# Tuning a helical minibinder against RecX

The binder covers a mostly helical surface of the regulatory protein RecX from Bacteroidota, where aromatic and methionine side chains lie among lysines and arginines. Two helices of the 67-residue minibinder rest against it. The structures and binding outcomes here are all predictions, with no measured affinities behind them.

Target sequence: MELNQDQKIAYDKAAFLCSRSEHCSSEIQEKLKVWGLPAEDSEPVIEKLIAEKYLDDERFARAYAKDKFRFNHWGKQKIAFMLRSKNIPSEITGLALEEIEDEGYLEVLRRLMTDKEKSIKAKDQYDKRNKLMRFAMGRGFESSQIYAVLKELGI

Starting binder: SEEELKEELEEIDKIQDKIGELFLKLNAGGEEMSEEEIEEAKRELAEAIETEEELEEKFMKHLMSQQ

A model of the two together, with the target as the first chain:
């Protein structure tokens, strides 16, 4: 597919961004809009970026999930919510989250809550429990697993 | 400075607390909320998490520049 001059300029700018870090299709679509490319002209640019492997939403989702879990200690609920907001299909989101192993996932949650308990200021056990629940929910962990860890901590 | 890093961590903590509130609201309140209220809460949640991502990135860049 041949791109017109404006599309070619936008393609080059987007390819440069993609070469420096992973992006998803919806992020690049937004940048094309901000750069002034008409919506009907954007789709061929996106298609070319995908064909030349600058964009791959599954590759993006896998890297995003891995990075947010590994470096930011986000739970799956938060990762999935953000992938959804970036228009990543639920099937691809599921594949990305599968790379997070169950035992390591629970161990991260356990460590986060144990460490947080050391610094939490609460007036009683109920207040401490609620504050720990809110903390772990803010990291995006599922309530069933949070309850299990609270039980392990004797809270 | 160390004081600036502490302030950045406090901002992150505040936004994480708001995110926790929104997740609890959405998980518990779905049947008690209108579709409009649900969509607004989802919009707020997405915005809060985007803000958290920016704050975390800023903090990490700031921390690395002082090492």
């Amino acid at each position: 597919m041949e791109l017109n001059q404006d599309q070619k300029i936008a393609y080059d700018k987007a390819a440069f961004l993609c070469s420096r870090s992973e992006h998803c299709s919806s992020e690049i679509q937004e940048k094309l809009k901000v750069w002034g490319l008409p919506a009907e002209d954007s789709e061929p640019v996106i298609e070319k970026l995908i064909a030349e492997k600058y964009l791959d939403d599954e590759r993006f989702a896998r890297a995003y999930a891995k990075d947010k879990f590994r470096f930011n200690h986000w739970g799956k609920q938060k990762i999935a919510f953000m992938l959804r907001s970036k228009n990543i299909p639920s099937e691809i989101t599921g594949l990305a989250l599968e790379e997070i192993e169950d035992e390591g996932y629970l161990e991260v949650l356990r460590r986060l809550m144990t460490d947080k308990e050391k610094s939490i200021k609460a007036k009683d056990q109920y207040d401490k429990r609620n504050k720990l629940m809110r903390f772990a929910m803010g990291r995006g962990f599922e309530s069933s697993q949070i309850y299990a860890v609270l039980k392990e901590l004797g809270i | 400075s160390e004081e600036e890093l502490k302030e950045e961590l406090e901002e992150i903590d505040k936004i994480q607390d708001k995110i926790g509130e929104l997740f609890l609201k959405l998980n518990a309140g779905g049947e008690e909320m209108s579709e409009e209220e649900i969509e607004e809460a989802k919009r707020e949640l997405a915005e809060a998490i985007e803000t958290e991502e920016e704050l975390e990135e800023k903090f990490m860049k700031h921390l690395m520049s002082q090492q």

Every mutation is in the binder, and each mutant is compared with the template, the best design up to that point.

## Glutamate 56 to aspartate

In the second helix, Glu56 hydrogen-bonds to RecX Asn72. Shortening it leaves predicted binding essentially unchanged. Aspartate makes the same bond, so the extra methylene seems dispensable. The starting design remains the template.

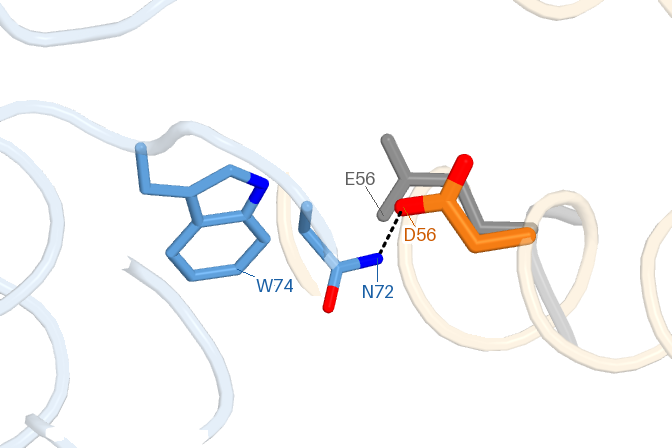
Glutamate 56 to aspartate beside RecX Asn72 and Trp74, with the old side chain gray, the new one orange and target residues blue. Here and below, any dashes link polar atoms that lie close in one sampled model; the description keeps to bonds found in a majority of the models.

## Glutamate 21 to arginine and glutamate 56 to aspartate

Glu21, in the first helix, only grazes RecX Arg134, while Glu56 has its bond to RecX Asn72. Predicted affinity is about the same, and the template stays. Arg21 lies against Arg134, where like charges may offset the added contact, and Asp56 now hardly reaches Asn72.

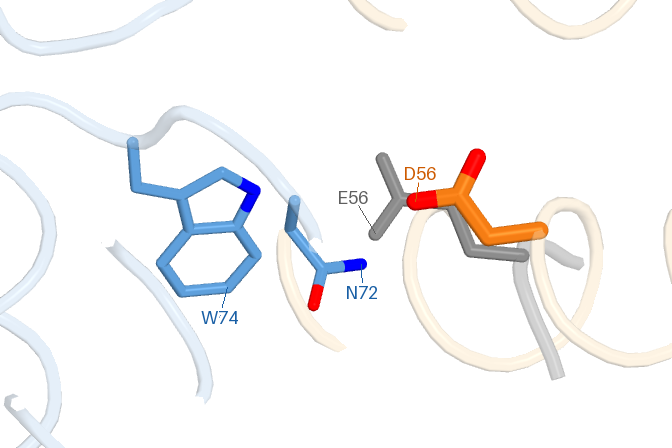
Glutamate 56 to aspartate with RecX Asn72 and Trp74.

## Phenylalanine 23 to glutamate and glutamate 50 to lysine

Phe23, on the first helix, nestles among RecX Gln77, Lys78, Phe81 and Met137; Glu50, on the second, brushes RecX Met82. This mutant is a far poorer predicted binder, with no reliable placement on the target. A carboxylate in place of a well-packed ring is the likelier culprit, though Lys50 may contribute.

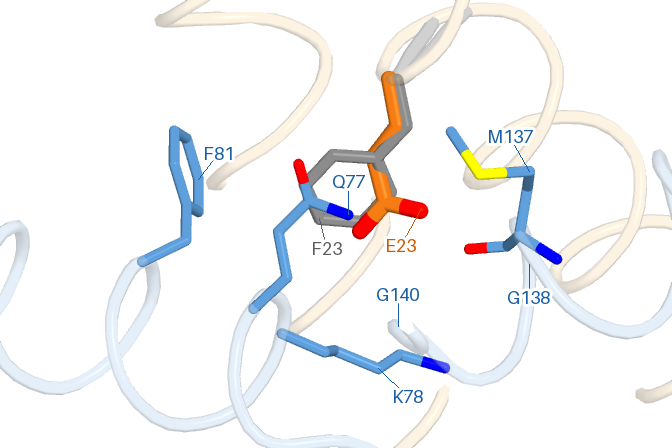
Phenylalanine 23 to glutamate, overlaid on the template's pose, with RecX Gln77, Lys78, Phe81 and Met137.

## Leucine 45 to glycine and isoleucine 49 to proline

These residues sit a turn apart on the second helix. Both touch RecX Phe81, and Ile49 also contacts the target's Trp74, Lys78 and Met82. Predicted affinity decreases sharply, and the binding mode becomes uncertain. Both replacements remove hydrophobic bulk and tend to destabilize helices, so either could be responsible.

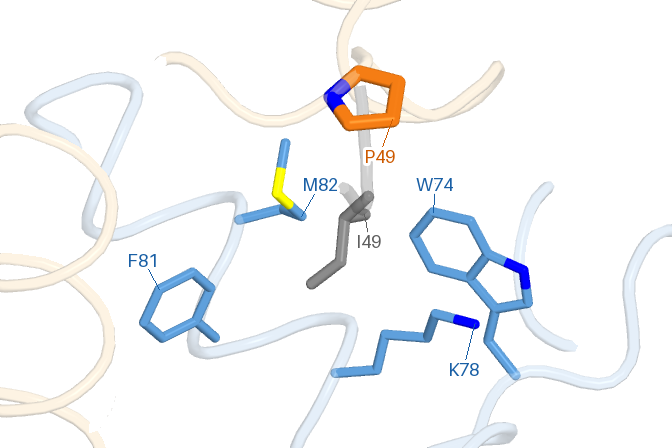
Isoleucine 49 to proline, overlaid on the template's pose, with RecX Trp74, Lys78, Phe81 and Met82.

## Phenylalanine 23 to tyrosine

This mutation adds one hydroxyl to the ring that sits among RecX Gln77, Lys78, Phe81 and Met137. Predicted binding is greatly reduced, and no dependable pose emerges. The site probably lacks either room or a hydrogen-bonding partner for the hydroxyl.

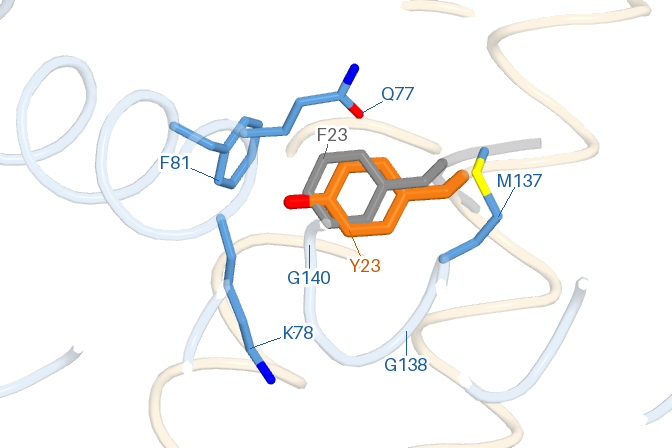
Phenylalanine 23 to tyrosine among RecX Gln77, Lys78, Phe81 and Met137.

## Isoleucine 19 to tyrosine and glycine 20 to glutamine

On the first helix, Ile19 rests on RecX Lys78 and Gly138, and Gly20 skims the target's Arg134, Met137 and Gly138. The result is a much poorer predicted binder that cannot be placed with confidence. Both side chains grow where the helix runs close to RecX, so crowding is plausible at either position.

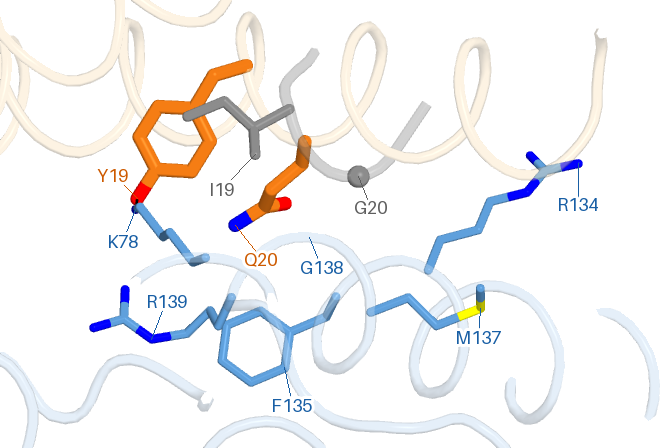
Isoleucine 19 to tyrosine and glycine 20 to glutamine near RecX Lys78, Arg134, Met137 and Gly138.

## Isoleucine 19 to glutamate

Here an acid replaces the hydrocarbon touching RecX Lys78 and Gly138. Predicted binding holds about level, so the template stays. Glu19 forms a salt bridge with Lys78, perhaps compensating for lost packing. Elsewhere, binder Gln16 and Leu24 reach the target's Arg139 and Met133, respectively, and binder Glu52 hydrogen-bonds to RecX Trp74.

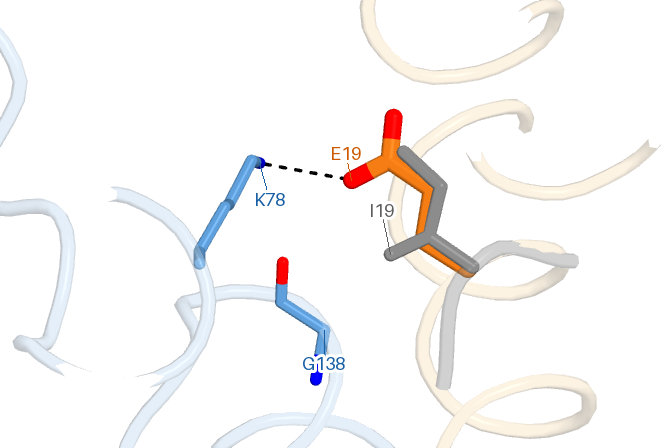
Isoleucine 19 to glutamate with RecX Lys78 and Gly138.

## Leucine 45 to glutamine

Leu45 leans on the ring of RecX Phe81. With glutamine there, predicted affinity decreases. Gln45 still touches the ring, but binder Ala46 loses it, and binder Ile19 leaves RecX Lys78. A polar amide presumably suits this aromatic surface less well than leucine does.

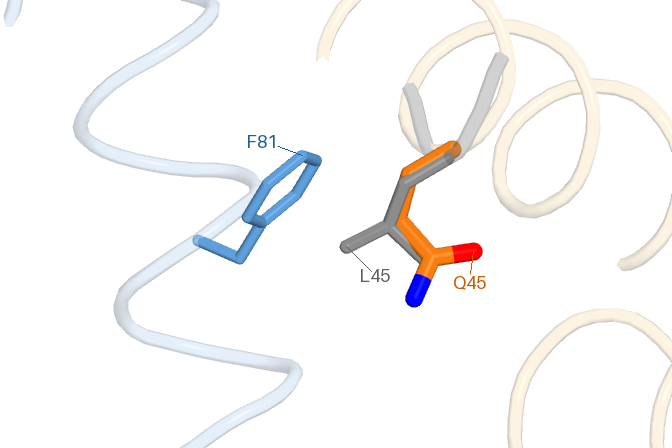
Leucine 45 to glutamine against RecX Phe81.

## Glutamate 56 to lysine

This mutation reverses the charge of the residue bonded to RecX Asn72. Predicted binding is effectively unchanged, and the template is retained. Lys56 gives up the bond and approaches the like-charged RecX Arg139, while binder Ile19 and Glu53 lose the target's Lys78 and Tyr64, respectively. The contacts do not explain this tolerance.

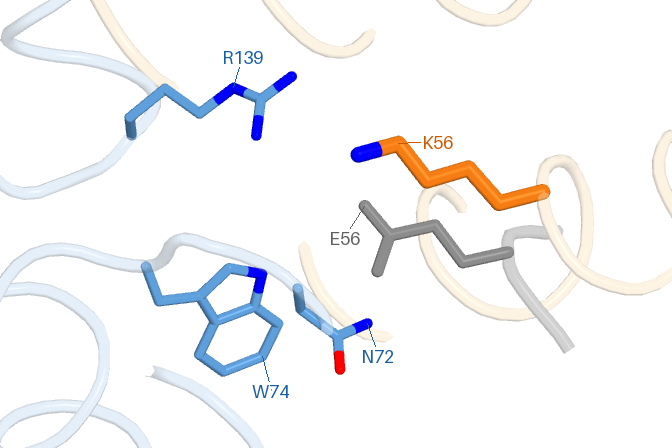
Glutamate 56 to lysine near RecX Asn72, Trp74 and Arg139.

## Glutamate 21 to glutamine and leucine 24 to methionine

Glu21 makes only glancing contact with RecX Arg134, and Leu24, a turn along, touches RecX Met137. Predicted binding is improved, and this mutant becomes the template. Gln21 settles against Arg134, while Met24 spans the target's Met133, Arg134 and Met137. The broader packing seems to outweigh lost contacts from binder Ile19 to RecX Lys78 and binder Glu53 to RecX Tyr64, though neither mutation can be credited alone.

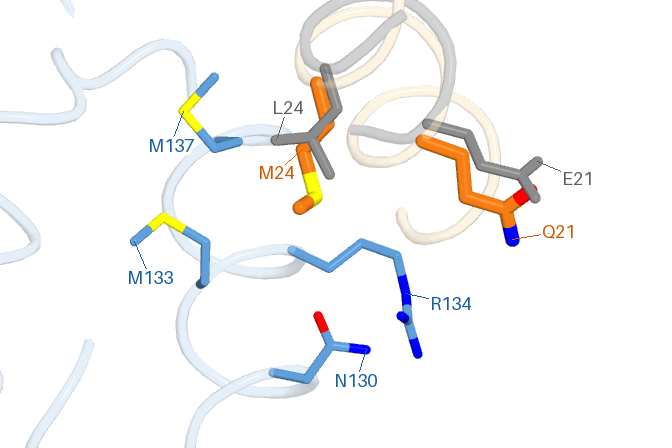
Glutamate 21 to glutamine and leucine 24 to methionine with RecX Met133, Arg134 and Met137.

## Glycine 20 to asparagine and leucine 45 to glycine

Gly20 passes close to RecX Arg134, Met137 and Gly138, while Leu45 covers RecX Phe81. Predicted affinity decreases steeply, leaving no convincing pose. Asparagine may crowd the first helix's approach, and glycine strips packing from the second; the two effects cannot be separated.

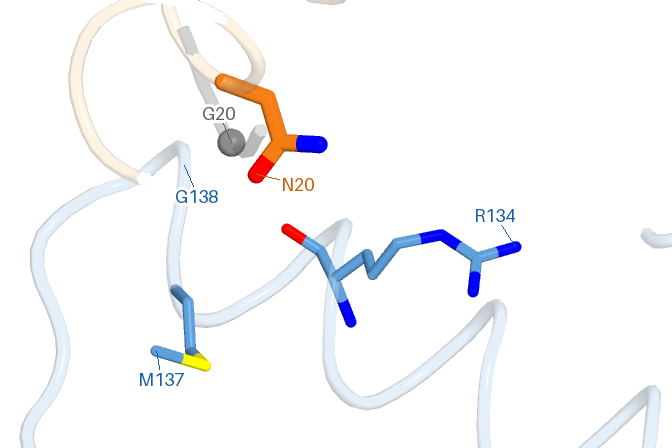
Glycine 20 to asparagine near RecX Arg134, Met137 and Gly138.

## Alanine 28 to tyrosine

Ala28, at the end of the first helix, has no consistent contact with the target. The tyrosine mutant is a poorer predicted binder. Its ring does reach RecX Met137, so the contacts offer no clear reason for the decline.

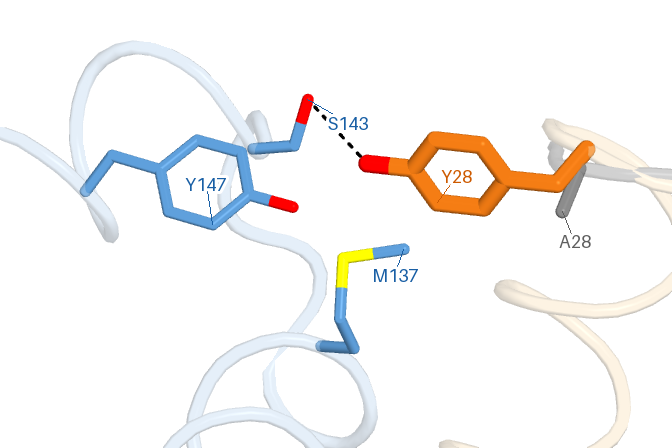
Alanine 28 to tyrosine with RecX Met137, Ser143 and Tyr147.

## Isoleucine 49 to glutamate

Ile49 fits among RecX Trp74, Lys78, Phe81 and Met82. Predicted binding is severely reduced by the acid, and the binder has no well-defined position. Despite the nearby lysine, this patch is largely nonpolar, and stripping water from a carboxylate here is probably too costly.

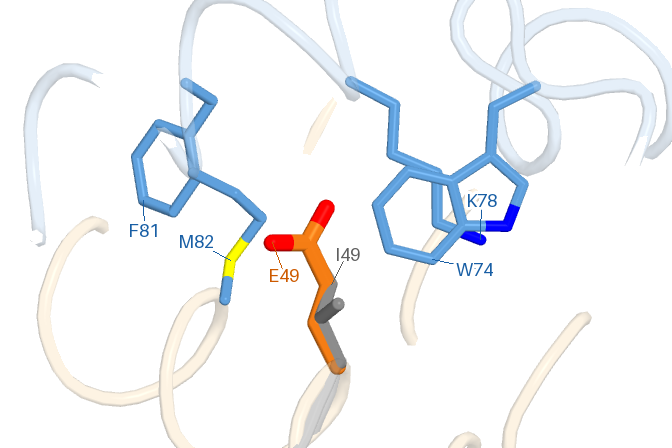
Isoleucine 49 to glutamate, overlaid on the template's pose, with RecX Trp74, Lys78, Phe81 and Met82.

## Leucine 45 to proline

Proline replaces the leucine lying on RecX Phe81, within the second helix. A large decrease in predicted affinity follows. Pro45 still meets the ring, and binder Glu53 regains its bond to RecX Tyr64. However, binder Asn27 loses its bond to RecX Gln77, and binder Lys42 nears the like-charged RecX Arg84. Proline, lacking a backbone amide hydrogen, may distort the helix and shift the interface.

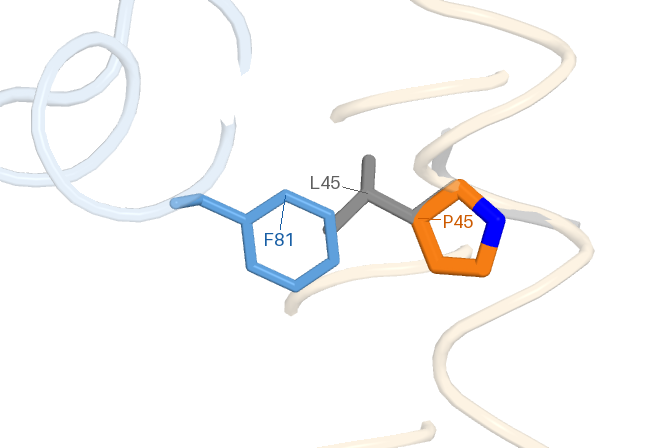
Leucine 45 to proline against RecX Phe81.

## Alanine 46 to lysine

Ala46 touches RecX Phe81 from the second helix. Lysine makes a better predicted binder, and the mutation joins the template. Lys46 keeps Phe81 and extends to RecX Ser85. No salt bridge appears, so the gain probably comes from the long aliphatic chain covering more surface.

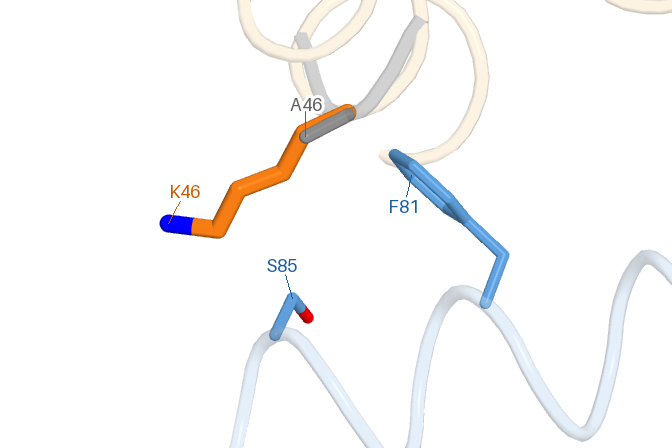
Alanine 46 to lysine with RecX Phe81 and Ser85.

## Phenylalanine 23 to leucine

A smaller hydrophobic side chain replaces the ring contacting RecX Gln77, Lys78, Phe81 and Met137. Predicted binding is greatly reduced. Leu23 retains only Met137, and binder Asn27 and Lys42 lose the target's Gln77 and Phe81, respectively. New contacts from binder Gln16 to RecX Arg139 and binder Glu52 to RecX Trp74 do not compensate. Given the tyrosine result, the site seems to need phenylalanine's particular size and shape.

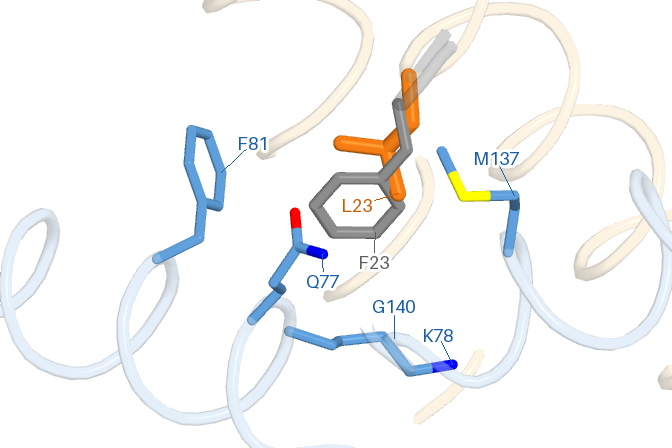
Phenylalanine 23 to leucine among RecX Gln77, Lys78, Phe81 and Met137.

## Glutamine 16 to asparagine

Gln16, on the first helix, lightly touches RecX Gly138 and Arg139. Predicted affinity increases with the shorter amide, and this mutant takes over as template. Asn16 hydrogen-bonds to the backbone of RecX Phe135 and sits against Gly138. Salt bridges also appear from binder Asp13 to RecX Lys116, and from binder Glu52 and Glu56 to Arg139. The shorter reach may place the amide well and let the surrounding charges pair up.

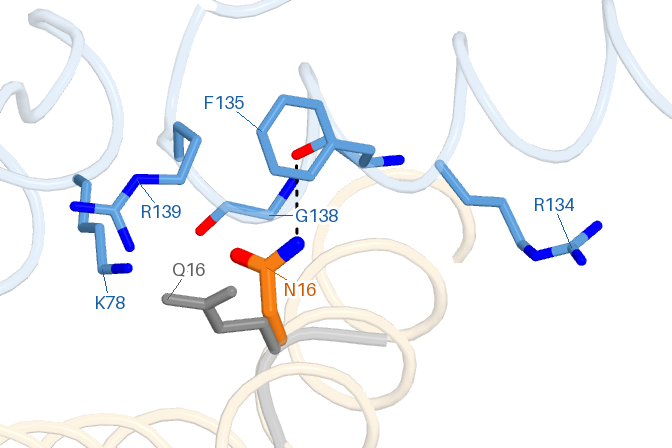
Glutamine 16 to asparagine with RecX Phe135, Gly138 and Arg139.

## Isoleucine 19 to tyrosine and glutamate 52 to phenylalanine

In this template, Ile19 touches RecX Gly138, and Glu52, on the second helix, forms salt bridges with RecX Lys78 and Arg139. The mutant is a far poorer predicted binder, without a trustworthy pose. Phenylalanine cannot make those bridges, and tyrosine may be too bulky, so either could account for the loss.

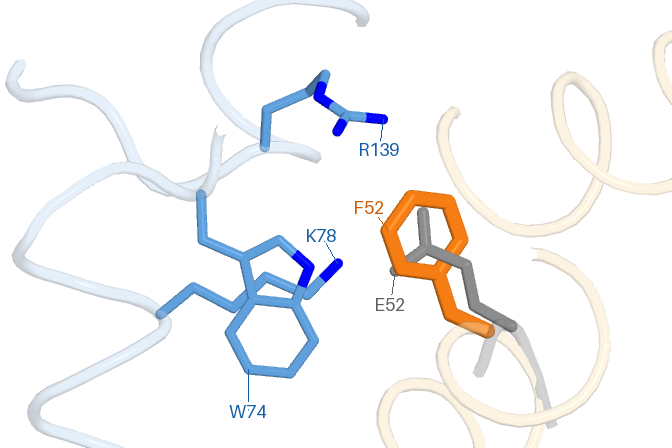
Glutamate 52 to phenylalanine near RecX Trp74, Lys78 and Arg139.

## Asparagine 16 to tyrosine and glutamate 53 to aspartate

Asn16 bonds to the backbone of RecX Phe135 and touches RecX Gly138; Glu53 pairs with RecX Lys68 and rests on RecX Trp74. Predicted binding is reduced. Asp53 keeps both partners. Tyr16 contacts Phe135 and hydrogen-bonds to RecX Arg139, but the backbone bond is gone, as is binder Glu52's bridge to Arg139. That points toward position 16, without isolating it.

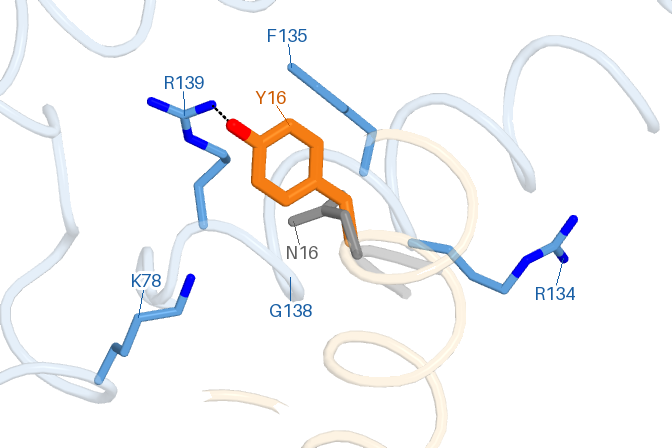
Asparagine 16 to tyrosine with RecX Phe135, Gly138 and Arg139.

## The final design and what RecX wants

The best design carries glutamine 16 to asparagine, glutamate 21 to glutamine, leucine 24 to methionine and alanine 46 to lysine. It is a far better predicted binder than the starting design, with a confidently modelled interface.

Final binder: SEEELKEELEEIDKINDKIGQLFMKLNAGGEEMSEEEIEEAKRELKEAIETEEELEEKFMKHLMSQQ

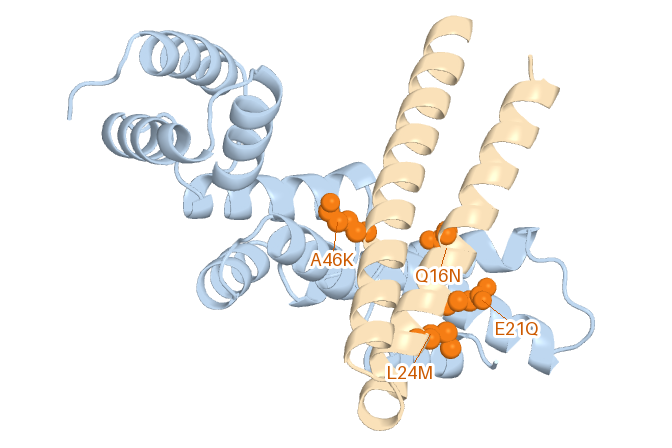
The final complex, with RecX pale blue, the binder pale orange and the mutated side chains as orange spheres.

The predictions favor a hydrophobic center around RecX Phe81, carried by binder Phe23, Leu45 and Ile49. Position 23 needs phenylalanine, with neither tyrosine nor leucine serving, while 45 and 49 suit aliphatic, helix-compatible side chains. Around this center, they favor a long side chain at binder position 46, the Gln21 and Met24 pair over RecX Met133, Arg134 and Met137, and a short amide at 16 to reach the target's backbone.

At the basic rim, binder Asp13, Asp17, Glu52 and Glu53 pair with RecX lysines and arginines, though their individual worth is untested. Position 56 tolerates either charge and 19 accepts glutamate, at least in the starting design. The predictions argue against proline or a polar amide at 45, an acid at 49 and tyrosine at 28. Tyrosine at 19 and larger residues at 20 also look best avoided, although these appear only in double mutants.